# What does a RuvA domain want from an antibody?

Our target comes from a Flavobacteriales protein containing the C-terminal domain of the Holliday junction DNA helicase subunit RuvA. The site spans helices and a connecting loop, mixing hydrophobic and polar side chains.

Target sequence: MGAKTAQRIIVDLQDKLGKSSDVKISAVVNNKVKDETLSALTMLGFNKNQAEKTVVKILKSNPEINVEQAIKEALKLL

Starting antibody Fv: VH: EVQLVESGGGLVKPGGSLRLSCAASGYDITNGVIHWVRQAPGKGLEWIGYILVKYVITHYNEKFKTRFTISVDKAKNSAYLQMNSLRAEDTAVYYCTRVDEETNGLDYWGQGTLVTVSS VL: DIQMTQSPSSLSASVGDRVTITCRASEDIDNDLAWYQQKPGKVPKLLIYDTSTLLTGVPSRFSGTGSGTDYTLTISSLQPEDVATYFCQQRETRTITFGQGTKLEIK

Folding the sequences together gives this model.
């Protein structure tokens, strides 16, 4: 929900700035997935540090993963 | 403000079924996690399970997962606890409770609804 | 599942006494422990989360400590309105578990 809105706004602004702007757009979307996934896991009562390490590993392995899939994968590992 | 109201409790015979409702107001239920907790008369708190509402992801206490099911109706801003094959030991007050985003604790509780399983 | 054992099961103390309730987890819960108060006839109320962090509005006479498997709720000077059953709760990776409760009474 919020992630796709931020993604659209950033894409519109960044293309003017060249290739480094495109990298920033990807990093912003990835950080949004990380933040939302971590928020869900901490609401479920998982340790924040352990959950963050797990989410980072998942995002490294699958950079295109969405929030729902990331939560499900994290729940398998936690 | 934020409120959770349980309903649907009552008297049911052993082996029967009952569906409890948890109506939320003052916030959008899709933005969080709802837990179900029960308390038998004179006893302690027993966690049943949760639902991460946005993604309909559930997890249960092993004790209940074959007989109890948690679900949600996002349009009605409500969560549900379906209880099947009820036994006398399921007699309890049933609460729904919400995780607070700042504390990540169970600090919003409904008033509870009483389920009595008796012949 | 992680089991939570509270001690004592019940406790009588005088107004002004220092009261200590302990909670022991069957395995390390990495400070993911909350304390709840349930006054007679009332719903549970969160007092402390993350072992030692008091919820806003909770009197400063309440405190929590601990680490690993051993956790403690302390009431530094017991008041008449503290009559309640107290529950610890872990919120570790797989399940949520409550302690069996400690019933606190005034002598």
């Amino acid at each position: 929900m919020g992630a796709k809105t931020a993604q659209r706004i950033i894409v519109d602004l960044q293309d003017k700035l060249g290739k480094s702007s495109d990298v920033k757009i990807s990093a912003v979307v990835n950080n949004k997935v990380k933040d939302e996934t971590l928020s869900a896991l901490t609401m479920l009562g998982f340790n924040k540090n352990q959950a963050e390490k797990t989410v980072v590993k998942i995002l490294k392995s699958n950079p295109e993963i969405n929030v729902e899939q990331a939560i499900k994968e994290a729940l398998k590992l936690l | 403000e934020v409120q959770l109201v349980e309903s649907g409790g009552g008297l049911v015979k052993p082996g029967g079924s009952l569906r409890l409702s948890c109506a939320a107001s003052g916030y959008d239920i899709t933005n969080g996690v709802i837990h179900w907790v029960r308390q038998a008369p004179g006893k302690g708190l027993e966690w049943i399970g949760y639902i991460l509402v946005k993604y309909v992801i559930t997890h249960y206490n092993e004790k209940f997962k074959t007989r109890f099911t948690i679900s949600v109706d996002k349009a009605k801003n409500s969560a549900y606890l379906q209880m099947n094959s009820l036994r006398a030991e399921d007699t309890a007050v049933y609460y729904c409770t919400r995780v607070d985003e700042e504390t990540n604790g169970l600090d919003y509780w409904g008033q509870g609804t009483l389920v009595t399983v008796s012949s | 599942d992680i089991q939570m054992t509270q001690s004592p099961s019940s406790l009588s103390a005088s107004v002004g006494d220092r009261v200590t309730i302990t909670c022991r987890a069957s395995e390390d819960i990495d400070n993911d422990l909350a304390w709840y108060q349930q006054k007679p006839g009332k719903v549970p109320k969160l007092l402390i989360y993350d072992t030692s962090t008091l919820l806003t509005g909770v009197p400063s006479r309440f405190s929590g400590t601990g680490s690993g498997t051993d956790y403690t709720l302390t009431i530094s000077s017991l008041q008449p309105e503290d009559v309640a059953t107290y529950f610890c709760q872990q919120r570790e990776t797989r399940t949520i578990t409550f302690g069996q409760g400690t019933k606190l009474e005034i002598k």

Every structure and outcome here is a model's presumably reasonable guess, computed rather than measured. Numbering runs sequentially along each chain, and antibody residues are labelled heavy or light. Each candidate is made from, and compared with, the best design so far: the baseline.

## Heavy Gly32 to Ile, light Thr93 to Ile

Heavy Gly32 in CDR-H1 grazes target Met43, and light Thr93 in CDR-L3 grazes target Phe46. Would you call two isoleucines beneficial, detrimental or neutral?

Detrimental, by prediction, so the baseline stands. Light Ile93 settles against target Phe46, but heavy Ile32 finds no lasting contact. Perhaps its loop tolerates a branched residue poorly, though either mutation could be responsible.

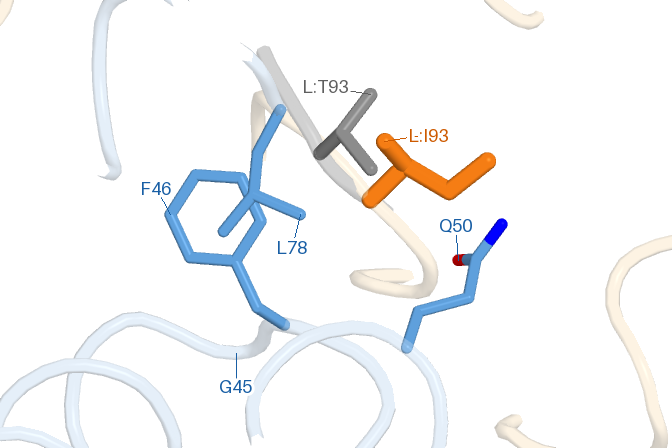
Light Thr93 to Ile (old side chain gray, new orange), with target Gly45, Phe46, Gln50 and Leu78 in blue. Dashes in these pictures mark polar contacts in a single prediction; only those that persist from model to model count as bonds in the text.

## Heavy Asn104 to Leu, light Asp32 to Ser

Heavy Asn104 in CDR-H3 rests against target Thr42, while light Asp32 in CDR-L1 brushes target Gly45 and Asn47. Do leucine and serine compromise recognition?

No, predicted recognition improves, and both join the baseline. Leucine keeps the Thr42 contact, while serine has no steady partner. Leucine may suit threonine's methyl group, or shedding a charge may help.

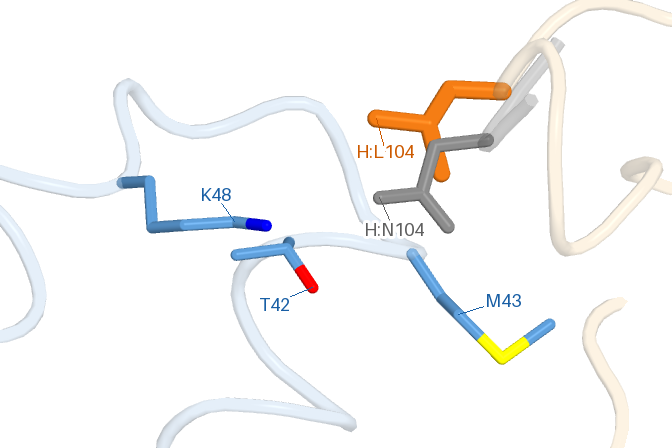
Heavy Asn104 to Leu, with target Thr42, Met43 and Lys48.

## Heavy Val33 to Lys, light Asp30 to Asn

Heavy Val33 lies against target Met43 and Leu44, and light Asp30 just reaches target Asn47. Do lysine and asparagine make a stronger partner?

No, a far weaker one is predicted, and neither is kept. No reliable binding arrangement emerges. Pushing a charge against two hydrophobic side chains is the likelier problem.

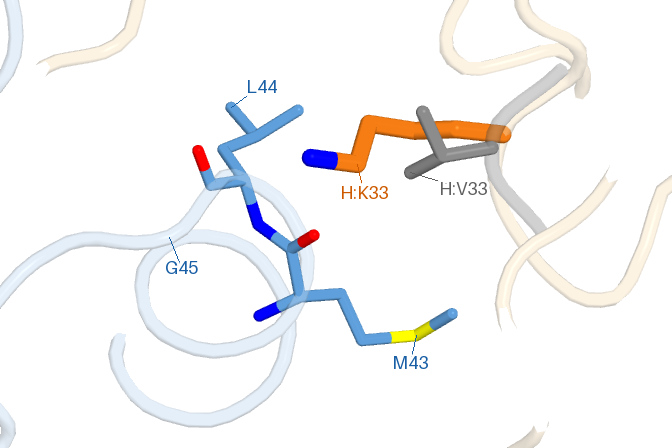
Heavy Val33 to Lys, overlaid on the earlier pose, with target Met43, Leu44 and Gly45.

## Heavy Tyr50 to Phe, light Arg91 to Ile

Heavy Tyr50 in CDR-H2 contacts target Leu44, and light Arg91 lies over target Gly45. How do phenylalanine and isoleucine look for binding?

Poor: modelled binding deteriorates sharply, and the baseline stays. The antibody cannot be placed with confidence, so contacts offer no explanation. Both mutations remove polar groups, and either loss might matter.

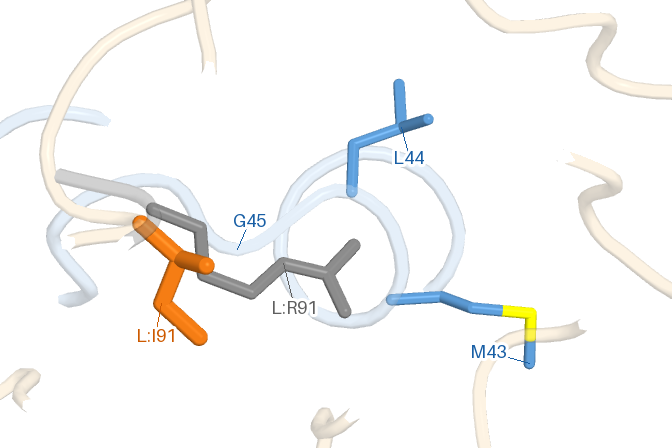
Light Arg91 to Ile, with target Met43, Leu44 and Gly45.

## Light Thr93 to Lys, light Arg94 to Gly

Light Thr93 skims target Leu44 and Phe46. Light Arg94 presses against target Phe46 and Leu75, hydrogen-bonding to the latter's backbone. With lysine and glycine, should we expect to keep, gain or lose binding?

A gain is predicted, and both carry forward. Yet lysine only brushes target Gly45 and Phe46, and glycine only Leu44 and Phe46. These contacts don't explain the gain; glycine may let CDR-L3 adopt a better shape.

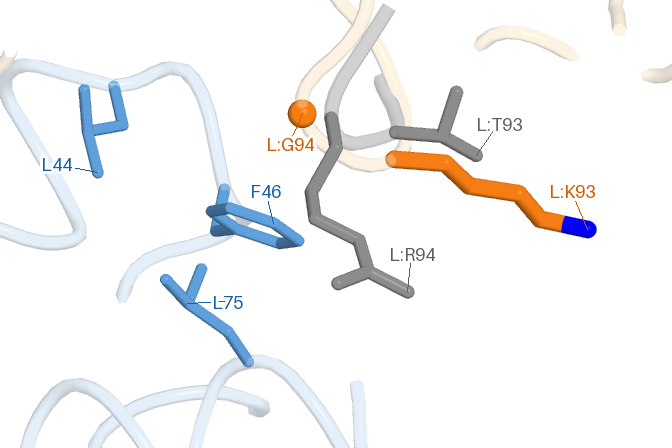
Light Arg94 to Gly and Thr93 to Lys, with target Leu44, Phe46 and Leu75.

## Heavy Tyr50 to Phe, heavy Leu52 to Val

Both old residues contact target Leu44, and heavy Leu52 also reaches target Ala40 and Ile71. Do phenylalanine and valine improve complementarity?

No, computed binding worsens greatly, and we discard both. Phenylalanine adds target Leu75 and heavy Ile57 picks up target Glu68, but valine retains only Leu44. It is probably too short to span this hydrophobic patch, although phenylalanine now features in two large losses.

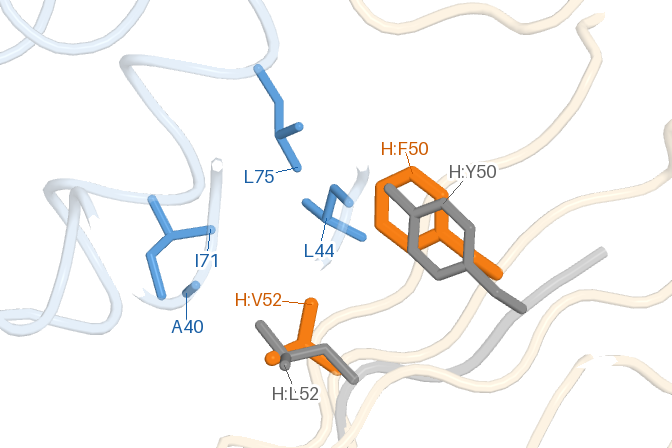
Heavy Leu52 to Val and Tyr50 to Phe, with target Ala40, Leu44, Ile71 and Leu75.

## Heavy Tyr50 to Ser, heavy Val99 to Thr

Heavy Tyr50 meets target Leu44, and heavy Val99 in CDR-H3 meets target Met43. Is moving to serine and threonine beneficial, detrimental or neutral?

Beneficial in the prediction, giving a new baseline. Serine hardly reaches Leu44, while threonine keeps the Met43 contact and hydrogen-bonds to its backbone. Heavy His59 now meets target Phe46, and light Glu92 bonds to target Asn47. Removing the ring may let the target loop settle closer.

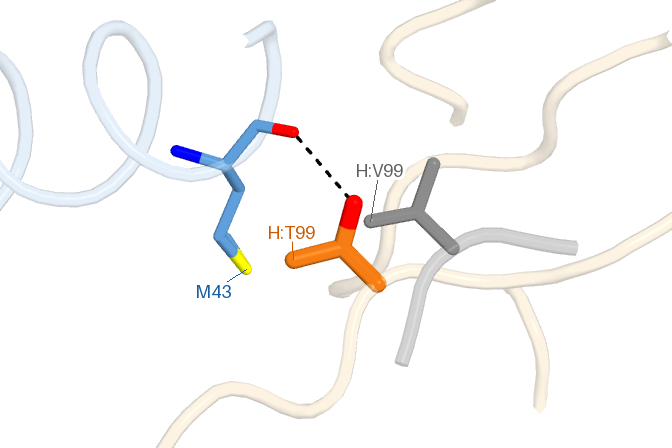
Heavy Val99 to Thr, with target Met43.

## Heavy Val33 to Leu, heavy Tyr55 to Asn

Heavy Val33 contacts target Met43 and Leu44. Heavy Tyr55 covers target Val67, Glu68 and Ile71 and hydrogen-bonds to Glu36. Do leucine and asparagine compromise recognition?

Yes, predicted recognition suffers severely, so the baseline holds. Leucine keeps valine's partners. Asparagine bonds to target Glu68 but loses Glu36 and Val67, and heavy Leu52, His59 and Thr99 lose interactions too. The missing ring is a plausible cause, as is crowding by leucine.

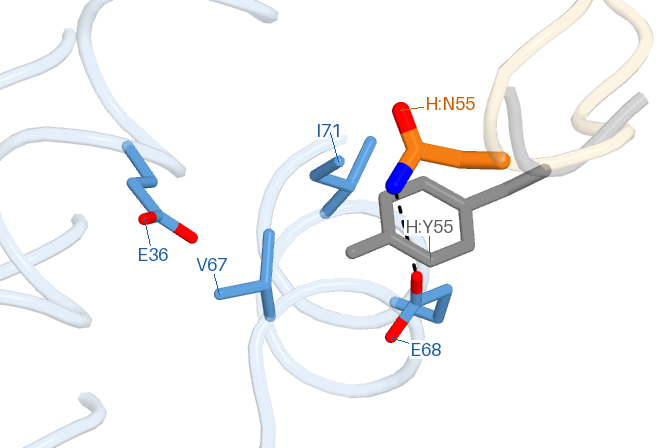
Heavy Tyr55 to Asn, with target Glu36, Val67, Glu68 and Ile71.

## Heavy Ile29 to Phe, heavy Asp100 to Thr

Neither old residue touches the target consistently. Do phenylalanine and threonine make a stronger partner?

No, a roughly equivalent one is predicted, and the baseline remains. Phenylalanine stays out of contact and threonine grazes target Met43, suggesting that both positions are peripheral. Some interactions elsewhere with target Met43 and Ile71 disappear without evident cost.

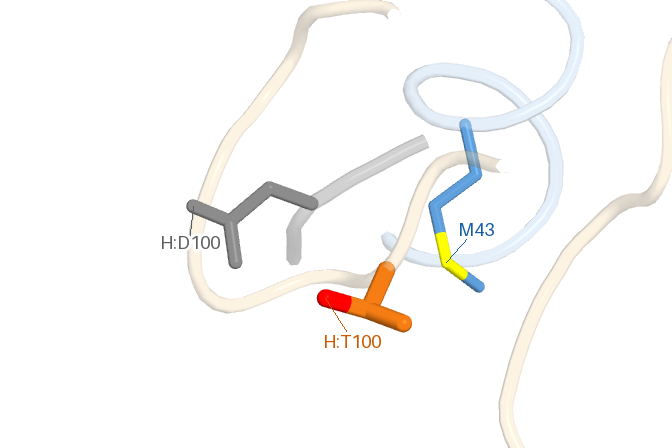
Heavy Asp100 to Thr, with target Met43.

## Heavy Thr99 to Val, light Arg91 to Leu

Heavy Thr99 bonds to the backbone of target Met43, and light Arg91 covers target Gly45. How do valine and leucine look?

Poor: expected binding declines, and neither stays. Valine cannot make threonine's hydrogen bond, though heavy His35 supplies one. Leucine only skims the target loop, and light-chain bonds to target Asn47 and Gln50 vanish. This stretch seems to prefer polar partners.

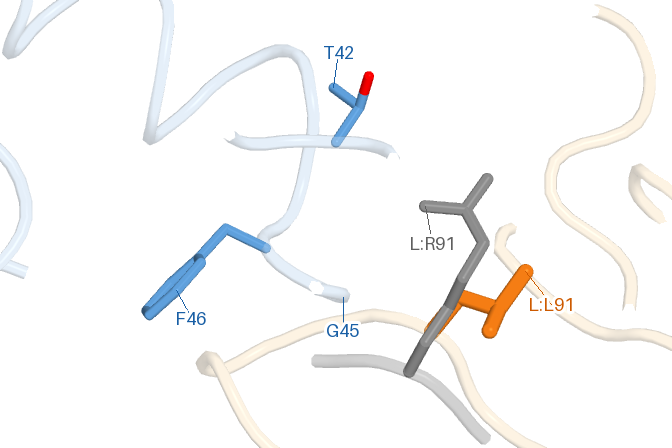
Light Arg91 to Leu, with target Thr42, Gly45 and Phe46.

## Heavy Leu52 to Thr and Tyr55 to Leu, light Arg91 to Lys and Gly94 to Ser

The heavy pair covers the patch around target Ile71. The light pair meets target Gly45, glycine through a backbone hydrogen bond. Will this candidate keep, gain or lose binding?

It is predicted to lose a great deal, and is dropped. With no dependable complex to inspect, we can only suspect that disturbing the hydrophobic patch and the loop together removes too much support.

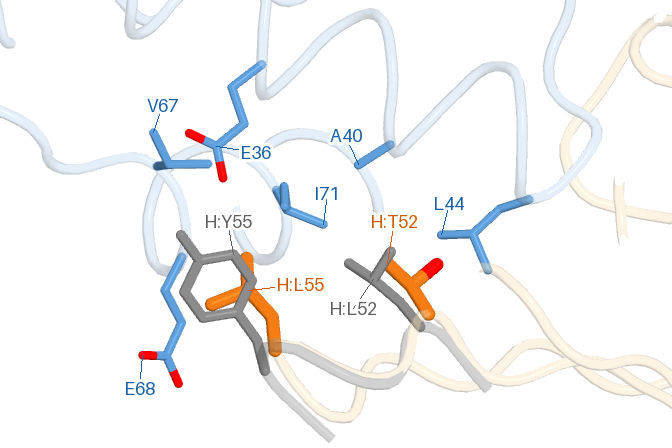
Heavy Tyr55 to Leu and Leu52 to Thr, overlaid on the earlier pose, with target Glu36, Ala40, Leu44, Val67, Glu68 and Ile71.

## Heavy Val33 to Ile, light Gly94 to Lys

Heavy Val33 sits against target Met43 and Leu44, and light Gly94 bonds to target Gly45. Do the larger isoleucine and lysine improve complementarity?

No, modelled binding worsens, and we keep the baseline. Isoleucine retains both partners, while lysine contacts target Phe46 and shifts the backbone bond to Leu44. Heavy Leu52 and His59 lose contacts, suggesting that added bulk displaces the target.

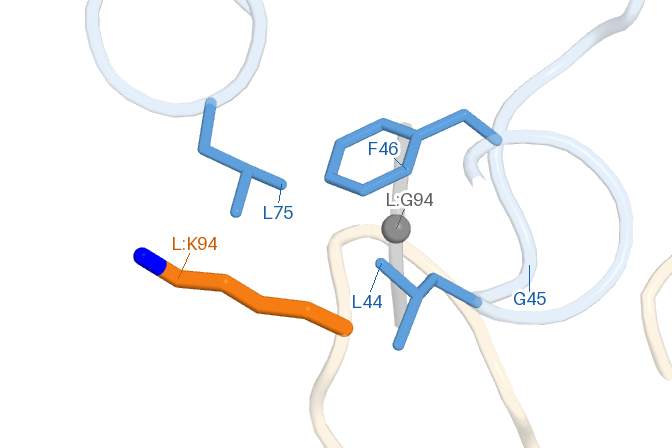
Light Gly94 to Lys, with target Leu44, Gly45, Phe46 and Leu75.

## Heavy Asn31 to Ser, Leu52 to Ile, His59 to Thr and Thr99 to Tyr

Heavy Asn31 grazes target Met43, to which heavy Thr99 hydrogen-bonds. Heavy Leu52 spans the hydrophobic patch, and heavy His59 meets target Phe46. Is this set beneficial, detrimental or neutral?

Detrimental, as computed, so none is retained. Serine and isoleucine preserve their predecessors' contacts, while heavy Thr59 meets target Leu75 instead. Tyrosine spreads over target Thr42, Met43 and Gly45 without the hydrogen bond. It may crowd out heavy Leu104, which loses its contacts there.

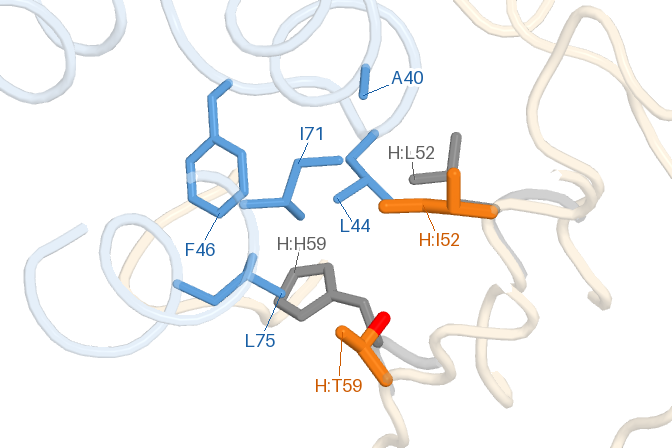
Heavy Leu52 to Ile and His59 to Thr, with target Ala40, Leu44, Phe46, Ile71 and Leu75.

## Heavy Ile57 to Leu, light Gly94 to Arg

Heavy Ile57 leans on target Ile71 and Lys72, while light Gly94 bonds to target Gly45. Do leucine and a restored arginine compromise recognition?

Yes, predicted recognition weakens, and the baseline stands. Leucine keeps the same partners. Arginine reaches target Phe46 and the Leu78 backbone, but light Asp30 and Glu92 lose bonds to target Asn47 and Gln50. Its reach may pull the light chain out of position.

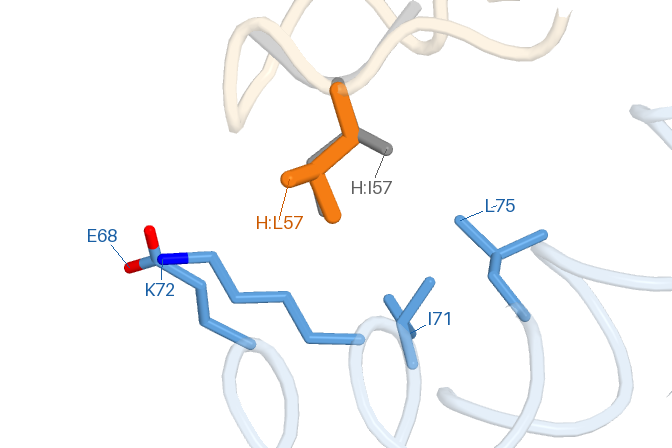
Heavy Ile57 to Leu, with target Glu68, Ile71, Lys72 and Leu75.

## Light Lys93 to Arg, light Gly94 to Glu

Light Lys93 skims the target loop and Gln50, beside light Gly94's bond to target Gly45. Do arginine and glutamate make a stronger partner?

No, the prediction is about even, and neither is adopted. Arginine grazes target Phe46, and glutamate has no stable contact. A new backbone bond from light Arg91 to target Asn47, plus heavy His35 meeting target Leu44, may compensate. Glycine is apparently not indispensable.

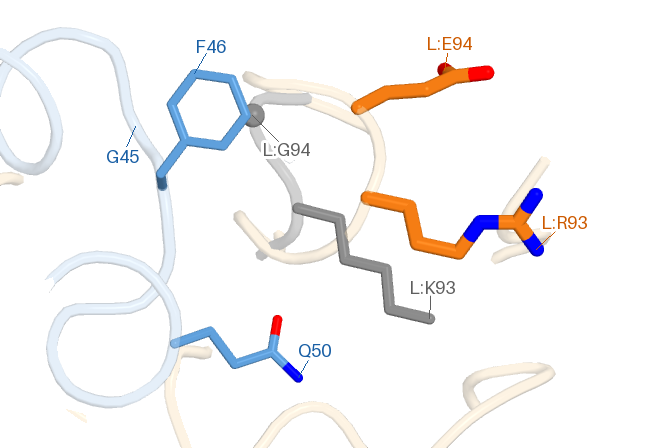
Light Lys93 to Arg and Gly94 to Glu, with target Gly45, Phe46 and Gln50.

## Heavy Asn31 to Asp, Asp100 to Thr and Leu104 to Asn, light Glu92 to Tyr

Heavy Asn31 and Asp100 make little or no contact, and heavy Leu104 covers target Thr42 and Met43. Light Glu92 hydrogen-bonds to target Asn47 and Gln50. How does this combination look?

Promising: predicted binding improves, and all four are kept. Tyrosine lies against Asn47 and Gln50 and bonds to both, the former backbone to backbone. Light Arg91 gains bonds to the target backbone at Met43 and Asn47, while heavy Thr99 loses its own. The three new heavy residues only brush the target, so tyrosine is a plausible contributor, though no candidate isolates it.

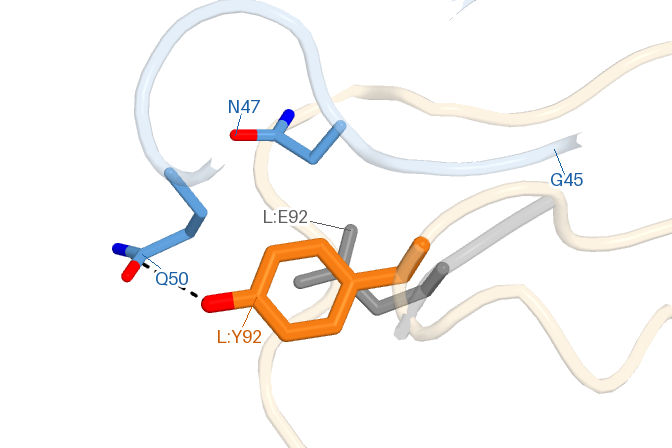
Light Glu92 to Tyr, with target Gly45, Asn47 and Gln50.

## What does this target want?

That last candidate is the best overall, predicted to bind far better than the start. It carries heavy Asp31, Ser50, Thr99 and Thr100, and light Ser32, Tyr92, Lys93 and Gly94, with heavy Asn104 restored.

Final sequence: VH: EVQLVESGGGLVKPGGSLRLSCAASGYDITDGVIHWVRQAPGKGLEWIGSILVKYVITHYNEKFKTRFTISVDKAKNSAYLQMNSLRAEDTAVYYCTRTTEETNGLDYWGQGTLVTVSS VL: DIQMTQSPSSLSASVGDRVTITCRASEDIDNSLAWYQQKPGKVPKLLIYDTSTLLTGVPSRFSGTGSGTDYTLTISSLQPEDVATYFCQQRYKGTITFGQGTKLEIK

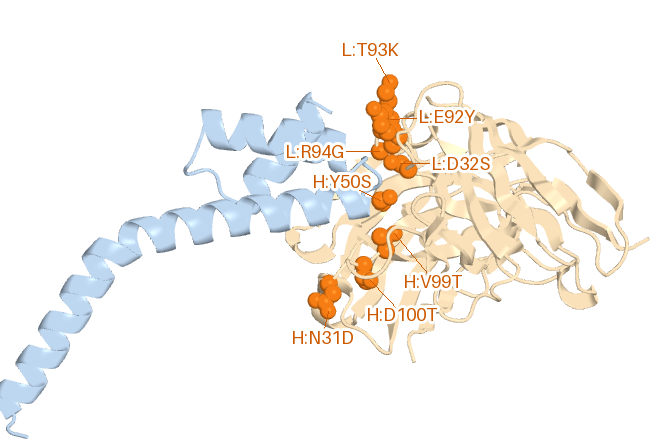
The final complex, with the target pale blue, the antibody pale orange and side chains that differ from the start as orange spheres.

Because mutations come in groups, preferences at single positions remain inferences. The predictions favor hydrophobic heavy Val33, Leu52 and Ile57 over the patch formed by target Ala40, Met43, Leu44 and Ile71. Beside them, heavy Tyr55 offers both a ring and a hydroxyl, joining heavy Lys54 at target Glu36. Small polar residues at heavy 50 and 99 are favored as a pair.

Around the target loop, the predictions favor hydrogen bonding: light Asp30, Ser32, Arg91 and Tyr92 converge on target Asn47, and flexible light Gly94 pairs with the target's Gly45 backbone.

They disfavor charge or extra bulk at heavy 33, shorter side chains at heavy 52 and 55, and replacing light Arg91. Above all, they discourage reaching for a new contact at the expense of the hydrophobic patch or the loop's hydrogen bonds.